Nanobody design against a molybdopterin synthase sulfur carrier subunit

A phenylalanine offers its ring from a strand of this target, the molybdopterin synthase sulfur carrier subunit of Alcaligenaceae, amid a mix of nonpolar and charged side chains. The binder is a 122-residue nanobody. All structures and outcomes here are computed, and none is measured.

Target sequence: MITSGEPASSTAAGAAIQLLYFARVAELTGRRAERYALPGGGPVTGSDLLAQLGQRYPELAGASRLRLAVNQTHAKPGVLIHAGDEVAVFEPVTGG

Starting nanobody: QVQLVETGGGLVQAGGSLRLSCAASGNTSLIHVMGWYRQAPGKQRELVAAIFRSGMEIYADSVQGRFTISRDNAKNAVYLQMNSLTPEDTAVYFCNALEITRGPGLKTQDYWGQGTQVTVSS

Modelled complex:
């Protein structure tokens, strides 16, 4: 009798967000984008997300003045981020 | 596959203006963000401005209020209007396009132009 288990079906994508990284944030994370699972399925604040990213990417934790855009709209750290959102993370370049 | 061609660089006096153009060709349907980066001699390449498909713009602090990015979707082109130029703006300016393929796995591809020299004399 030859049988094999079927791989599990894909899980619901609604428990994750799509992160986009720009400029130095992309350098420090080593990637331009990633799918990121929200703890408990969300929502989280922008501030909480940034803190979580600093724990995951220690070099990013030293970066100051990170900015967020949620669904291609500029956002403040207090914004609520829900499953399915696109979140861009970038660092403004300080003027010379 | 996407190809980017920059034009509009050159020599300009301090206080002057230039407009850079970047035309995209090829399969542009998945381009999510277009933008401009610059690199001065001996420095790292830095973001100048970017424009998302929605029209949202982001700018480096050093150019905020002086530079304006815009997009012409019919021509698959992006523009950078640079006003009040100073010698510190002297650099090679590169057009960039970020392609994103959404699906079970998130995939990205950056495309870069060859660069155009901007020189601001005092």
């Amino acid at each position: 009798m030859i049988t094999s288990g079927e791989p599990a079906s894909s899980t619901a994508a609604g428990a994750a967000i799509q992160l986009l990284y720009f400029a130095r944030v992309a350098e420090l994370t080593g990637r331009r984008a990633e799918r990121y699972a929200l703890p408990g399925g969300g929502p989280v604040t922008g501030s909480d997300l940034l803190a979580q990213l600093g724990q995951r990417y220690p070099e990013l934790a030293g970066a100051s003045r990170l900015r967020l855009a949620v669904n291609q709209t500029h956002a403040k750290p207090g914004v609520l981020i829900h499953a399915g959102d696109e979140v861009a993370v970038f660092e403004p370049v300080t003027g010379g | 596959q996407v190809q980017l061609v920059e034009t509009g660089g050159g020599l300009v006096q301090a206080g002057g203006s230039l407009r850079l153009s970047c035309a995209a060709s090829g399969n542009t349907s998945l381009i999510h963000v277009m933008g401009w980066y610059r690199q001065a001699p001996g420095k790292q390449r830095e973001l100048v401005a970017a424009i998302f498909r929605s029209g949202m713009e982001i700018y480096a602090d050093s150019v905020q209020g002086r530079f304006t990015i815009s997009r012409d979707n019919a021509k698959n082109a992006v523009y950078l209007q640079m006003n009040s130029l100073t010698p510190e703006d002297t650099a090679v300016y590169f057009c960039n396009a970020l392609e994103i393929t959404r699906g079970p796995g998130l995939k990205t591809q950056d495309y870069w132009g060859q660069g155009t020299q901007v020189t601001v004399s005092s």

Numbering is sequential along each chain, not an antibody scheme. The phenylalanine is the target's F22, initially met by binder V33 in CDR1 and F52 in CDR2. The rest of CDR2 lies along target Q72 to H74, while CDR3 gathers around target R32 and reaches Q18 and E86.

After F to T at position 52, P to E at position 104 and L to I at position 106, the binder is predicted to bind tighter, and all three are carried forward. Binder F52 rested against target F22, Q72 and A88, whereas T52 hydrogen-bonds to target E86. The nanobody shifts, bringing its L47 and A50 onto target F22 and its V33 onto target L20, while its S54 loses some bonding to Q72. Binder E104 finds no lasting partner, and I106 keeps target A33 but leaves Q18. No single mutation can be credited.

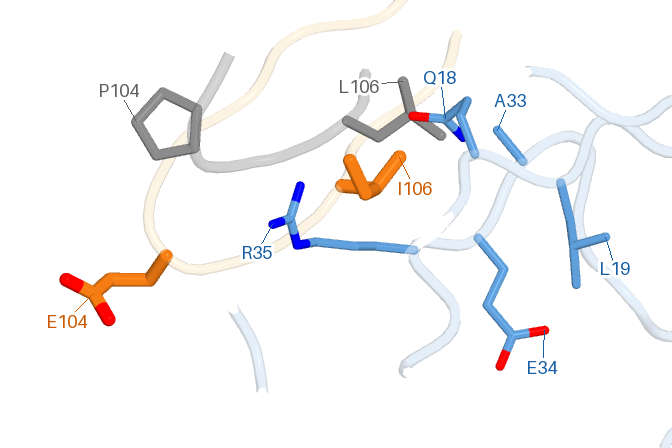
L to I at position 106 and P to E at position 104 near target Q18, A33 and R35, with old side chains gray, new ones orange and target residues blue. Only one of the repeated predictions is pictured each time, with dashes for its possible hydrogen bonds; some don't hold up in repeat predictions, and the text doesn't count them.

Carrying G to L at position 55, L to D at position 98 and T to Q at position 108, the modelled complex appears far less stable than the best design so far. Binder L98 and T108 both lay against target R32, and G55 grazed target Q72. This candidate cannot be placed reliably, so its contacts are unknown and the cause is unresolved.

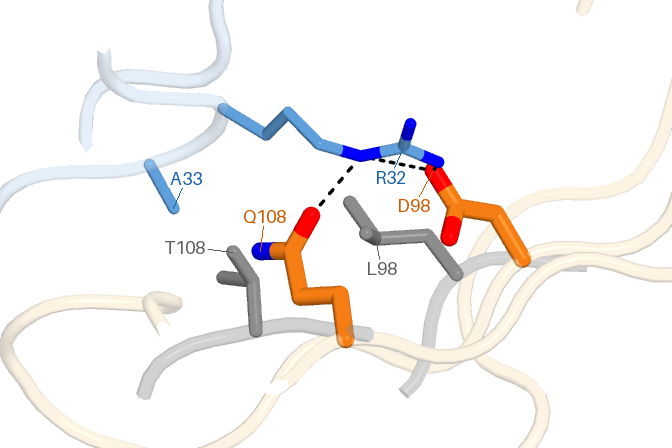
T to Q at position 108 and L to D at position 98, with target R32 and A33.

Under S to R at position 54, predicted affinity holds steady, and the serine stays. Binder S54 hydrogen-bonded to target E86. The arginine instead leans on E86 and bonds to the backbone of target G84, apparently an even trade.

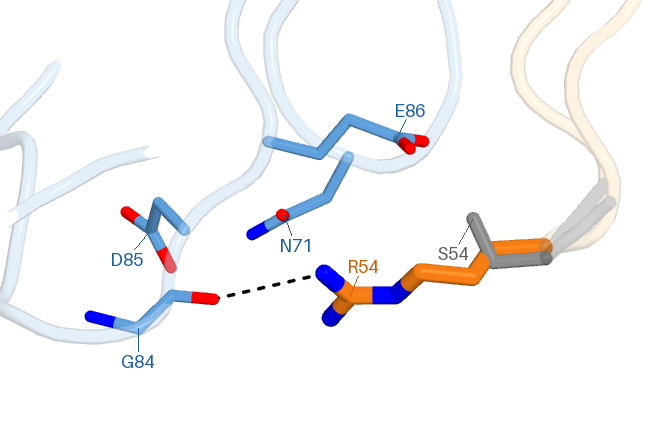
S to R at position 54, with target G84, D85 and E86.

In terms of predicted binding, L to F at position 98 is a large step backward. The ring meets target R32 as the leucine did, but binder V33 loses target L20. The extra bulk may ease the neighboring CDR1 off its nonpolar patch.

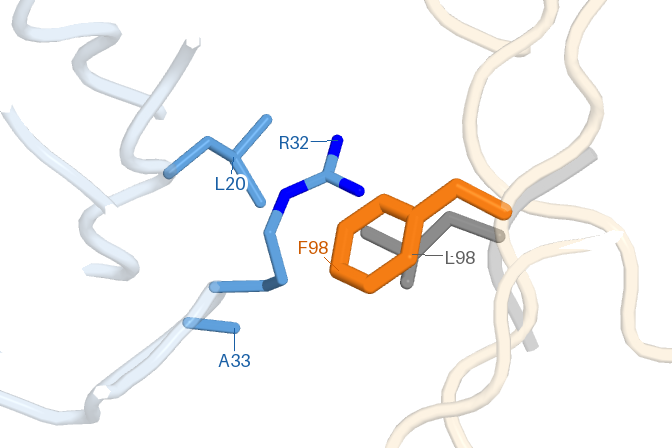
L to F at position 98, with target L20, R32 and A33.

E to K at position 57 is expected to favor complex formation, and it joins the best design so far. The glutamate only brushed target Q72 and T73, and the lysine only brushes Q72 and H74. Direct contacts do not explain the gain, though the charge reversal could act at longer range.

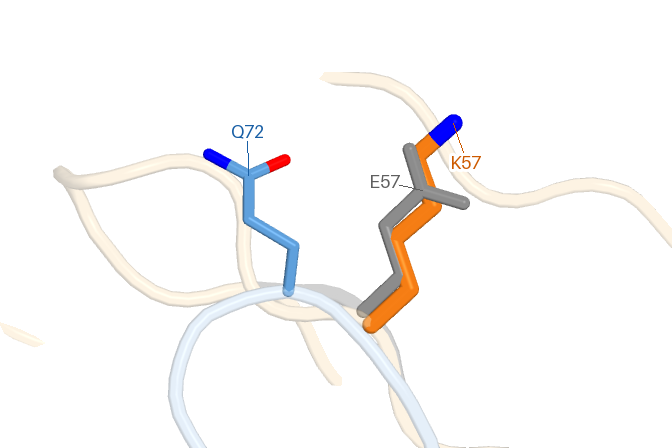
E to K at position 57, with target Q72.

After R to Y at position 102, the binder is predicted to bind as before, so the arginine remains. Binder R102 has no persistent contact at this stage. The tyrosine hydrogen-bonds to target Q18 and binder M56 gains target A88, yet these additions bring no evident benefit.

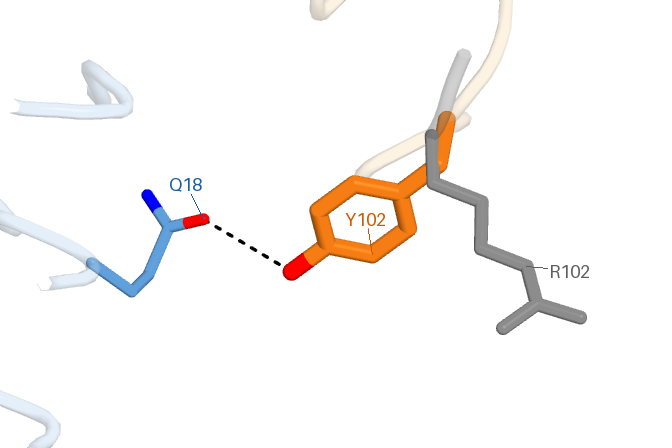
R to Y at position 102, with target Q18.

Carrying S to N at position 54, K to E at position 57 and I to L at position 106, the modelled complex appears as stable as the best design so far, which is retained. Binder N54 gives up the serine's hydrogen bonds to target Q72 and E86, E57 stays peripheral, and L106 adds target E34 to A33 and R35. Since lysine at 57 helped on its own, losses and gains may be cancelling.

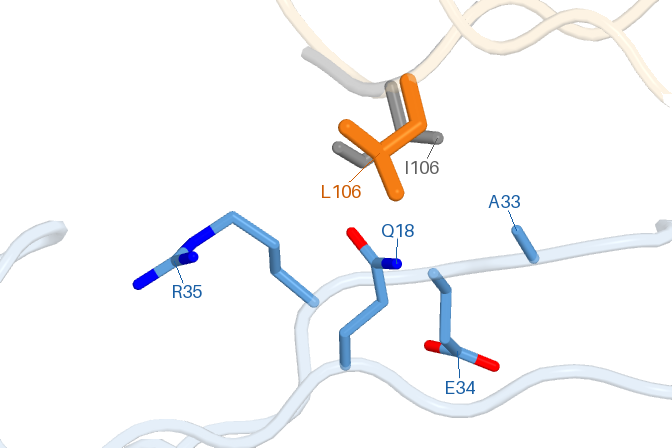
I to L at position 106, with target A33, E34 and R35.

Under I to F at position 58, predicted affinity goes down sharply. Both side chains sit against target F22, A88 and F90, so the losses lie elsewhere. Binder H32 parts from target L20 and E86, and binder T108 from target R32, although binder I100 gains target A33. A larger ring in this hydrophobic center plausibly unseats the other loops.

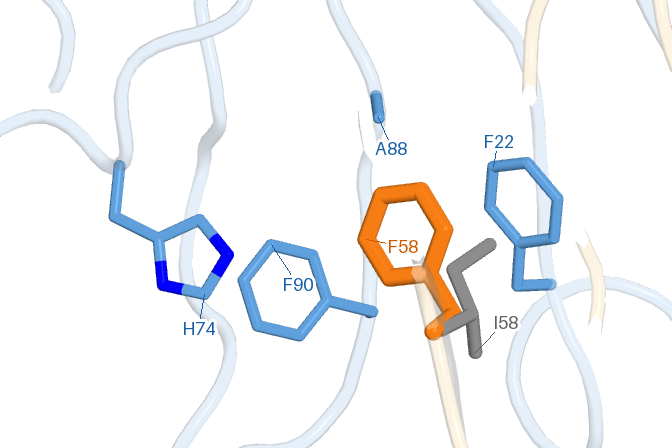
I to F at position 58 with target F22, A88 and F90, the old binder laid onto the new pose.

In terms of predicted binding, L to I at position 98 is a step backward. The isoleucine still contacts target R32, and binder M56 gains target A88, so the contacts do not account for the loss. With phenylalanine also faring poorly, leucine's particular shape seems to matter.

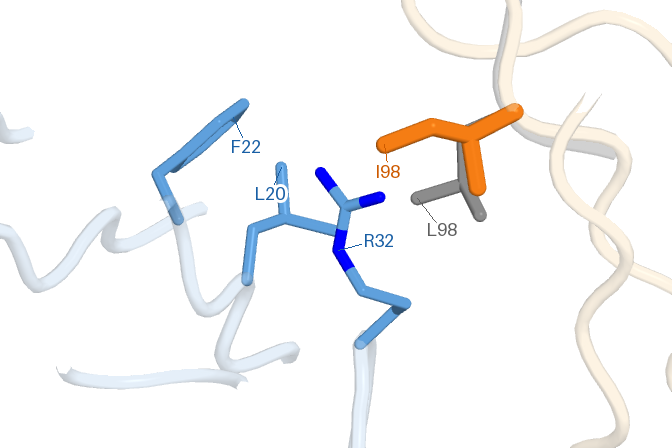
L to I at position 98, with target L20, F22 and R32.

G to P at position 55 is expected to leave complex formation unaffected, and it is not adopted. Either residue has only glancing contact with target Q72. Binder M56 takes over target A88 from I58, which gains target H74, and binder I106 lets go of target R35. The turn seems to tolerate a stiffer backbone.

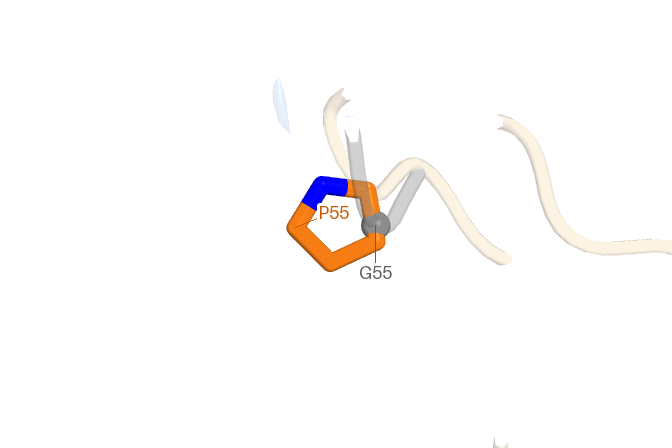
G to P at position 55, with no target residue near enough to draw.

After S to R at position 54, now with lysine at 57, the binder is predicted to bind tighter, and the arginine is kept. It replaces the serine's hydrogen bonds to target Q72 and E86 with a bond to the backbone of G84 and contact along E86. Target A88 passes from binder I58 to M56. A long cationic side chain should suit this acidic corner, but the same mutation was neutral with glutamate at 57, so its value appears to depend on context.

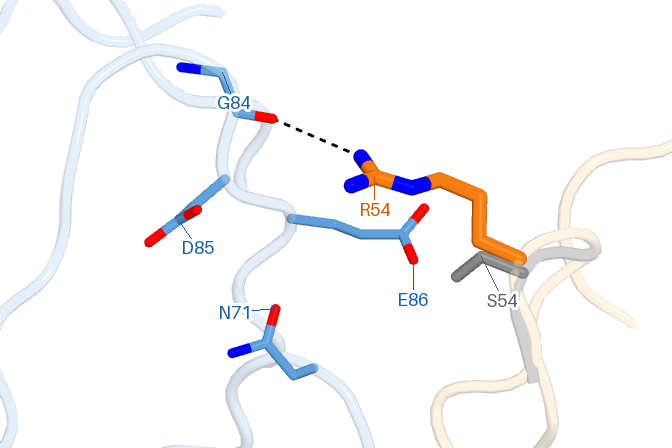
S to R at position 54, with target N71, G84 and E86.

Carrying V to R at position 33, the modelled complex appears far less stable than the best design so far. Binder V33 nestled against target L20 and F22, while the arginine candidate has no dependable placement. A long charged side chain probably cannot fit this nonpolar spot, which also lies near target R32.

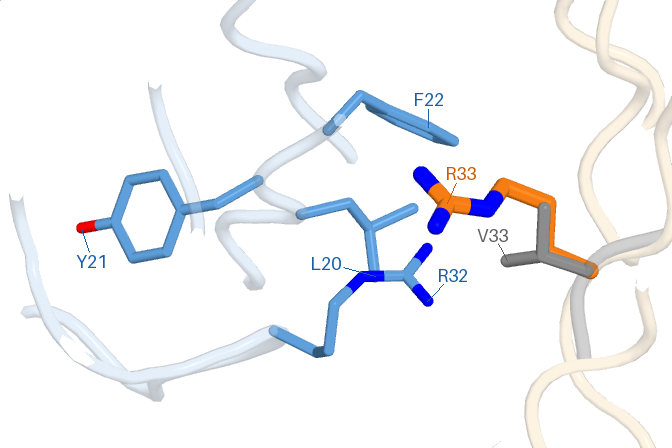
V to R at position 33 with target L20, F22 and R32, the variant laid onto the earlier design's pose.

Under T to Y at position 52, predicted affinity falls steeply. The threonine's hydrogen bond to target E86 disappears, and the ring takes up target F22 and Q72, much as the original phenylalanine did. The nanobody shifts, and CDR2 gains contacts along target Q72 to H74, but binder V33 loses target L20 and binder L47 loses F22. This suggests that a small residue at 52 lets the surrounding hydrophobic side chains settle in.

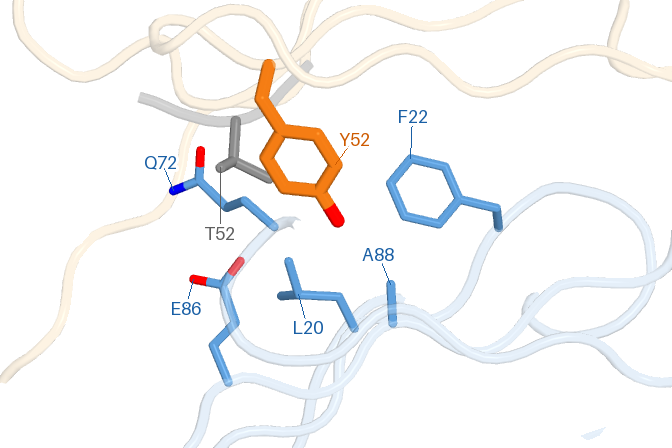
T to Y at position 52, with target F22, Q72 and E86.

In terms of predicted binding, Y to D at position 59 is a major setback. The backbone of binder Y59 hydrogen-bonded to target H74, whereas the aspartate just skims H74 and F90. The framework loosens too, with binder E46, L47 and D61 losing contacts to target T94, F90 and P92, respectively. The aromatic side chain may brace this stretch against the target.

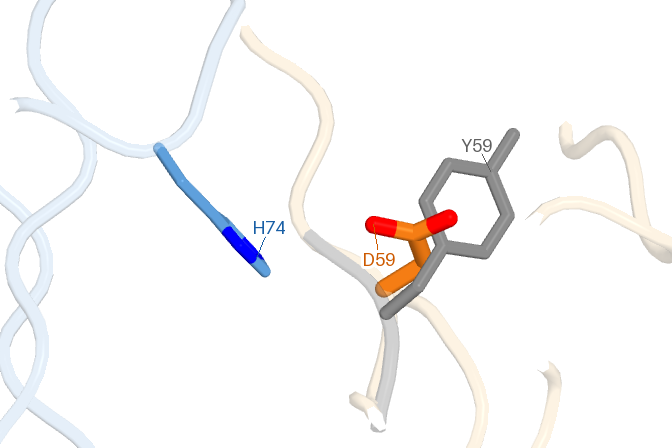
Y to D at position 59, with target H74.

K to G at position 57 is expected to disfavor complex formation. The lysine lightly touched target A69, Q72 and H74, and glycine retains only the touch on H74. Binder E46 and L47 again lose target T94 and F90. Glycine's flexibility may weaken this part of CDR2.

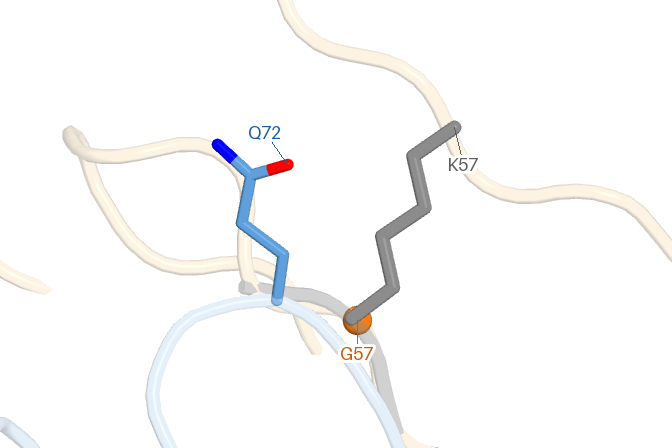
K to G at position 57, with target Q72.

After Y to W at position 59, the binder is predicted to bind tighter, and this becomes the best design so far. Tryptophan preserves the backbone hydrogen bond to target H74 and adds packing against T73 and H74. Binder K57 also forms a backbone-to-backbone bond with target Q72. The broader ring plausibly secures CDR2 along this strand, consistent with the poor showing of aspartate.

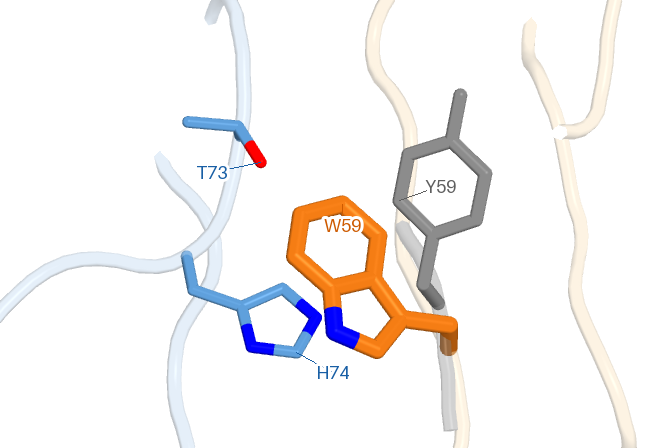
Y to W at position 59, with target T73 and H74.

Carrying R to K at position 54, G to S at position 55 and D to S at position 110, the modelled complex appears much less stable than the best design so far. Binder K54 still lies on target E86 and adds a backbone bond to Q72, which S55 hardly reaches, but binder M56 and K57 lose contacts with Q72. Binder S110 forfeits the aspartate's salt bridge to target R32. That is a plausible cause, though no candidate tests it alone.

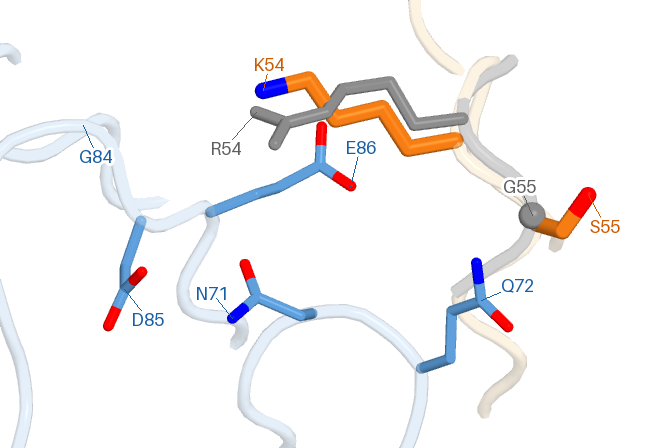
R to K at position 54 and G to S at position 55, with target Q72, G84 and E86.

The best design overall carries T52, R54, K57, W59, E104 and I106. It is predicted to bind far better than the starting nanobody, with a confidently modelled interface.

Final nanobody: QVQLVETGGGLVQAGGSLRLSCAASGNTSLIHVMGWYRQAPGKQRELVAAITRRGMKIWADSVQGRFTISRDNAKNAVYLQMNSLTPEDTAVYFCNALEITRGEGIKTQDYWGQGTQVTVSS

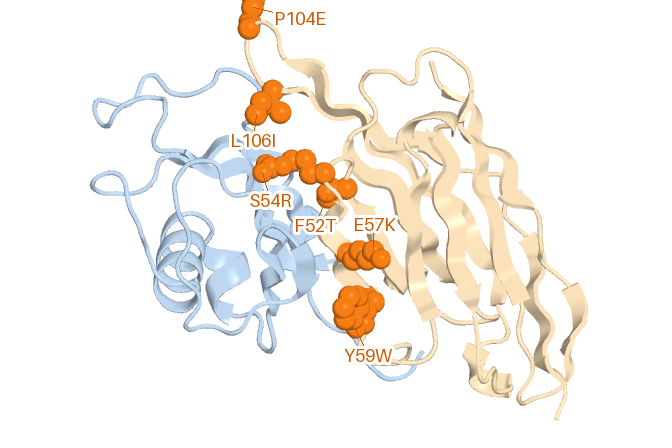
The final complex, with the target pale blue, the binder pale orange and side chains that differ from the start as orange spheres.

The predictions favor covering target L20, F22 and F90 with modest aliphatic side chains, here binder V33, L47, A50 and I58, while binder M56 spans target A69 to Q72 and E86 to A88. They disfavor arginine at binder position 33 and aromatic rings at 52 and 58. Target E86 is best met by hydrogen-bonding residues, binder H32 and T52, with arginine at 54 alongside, at least when 57 is lysine.

Along target Q72 to H74, the predictions favor backbone hydrogen bonds supported by lysine at binder position 57 and tryptophan at 59, and argue against glycine at the former or aspartate at the latter. Against target R32, they prefer leucine at binder position 98 to isoleucine or phenylalanine. The salt bridges from binder D110 to target R32 and binder D61 to target R67 look worth keeping, although neither is tested in isolation. Binder positions 55 and 102 seem more forgiving, accepting proline and tyrosine with little predicted change in binding.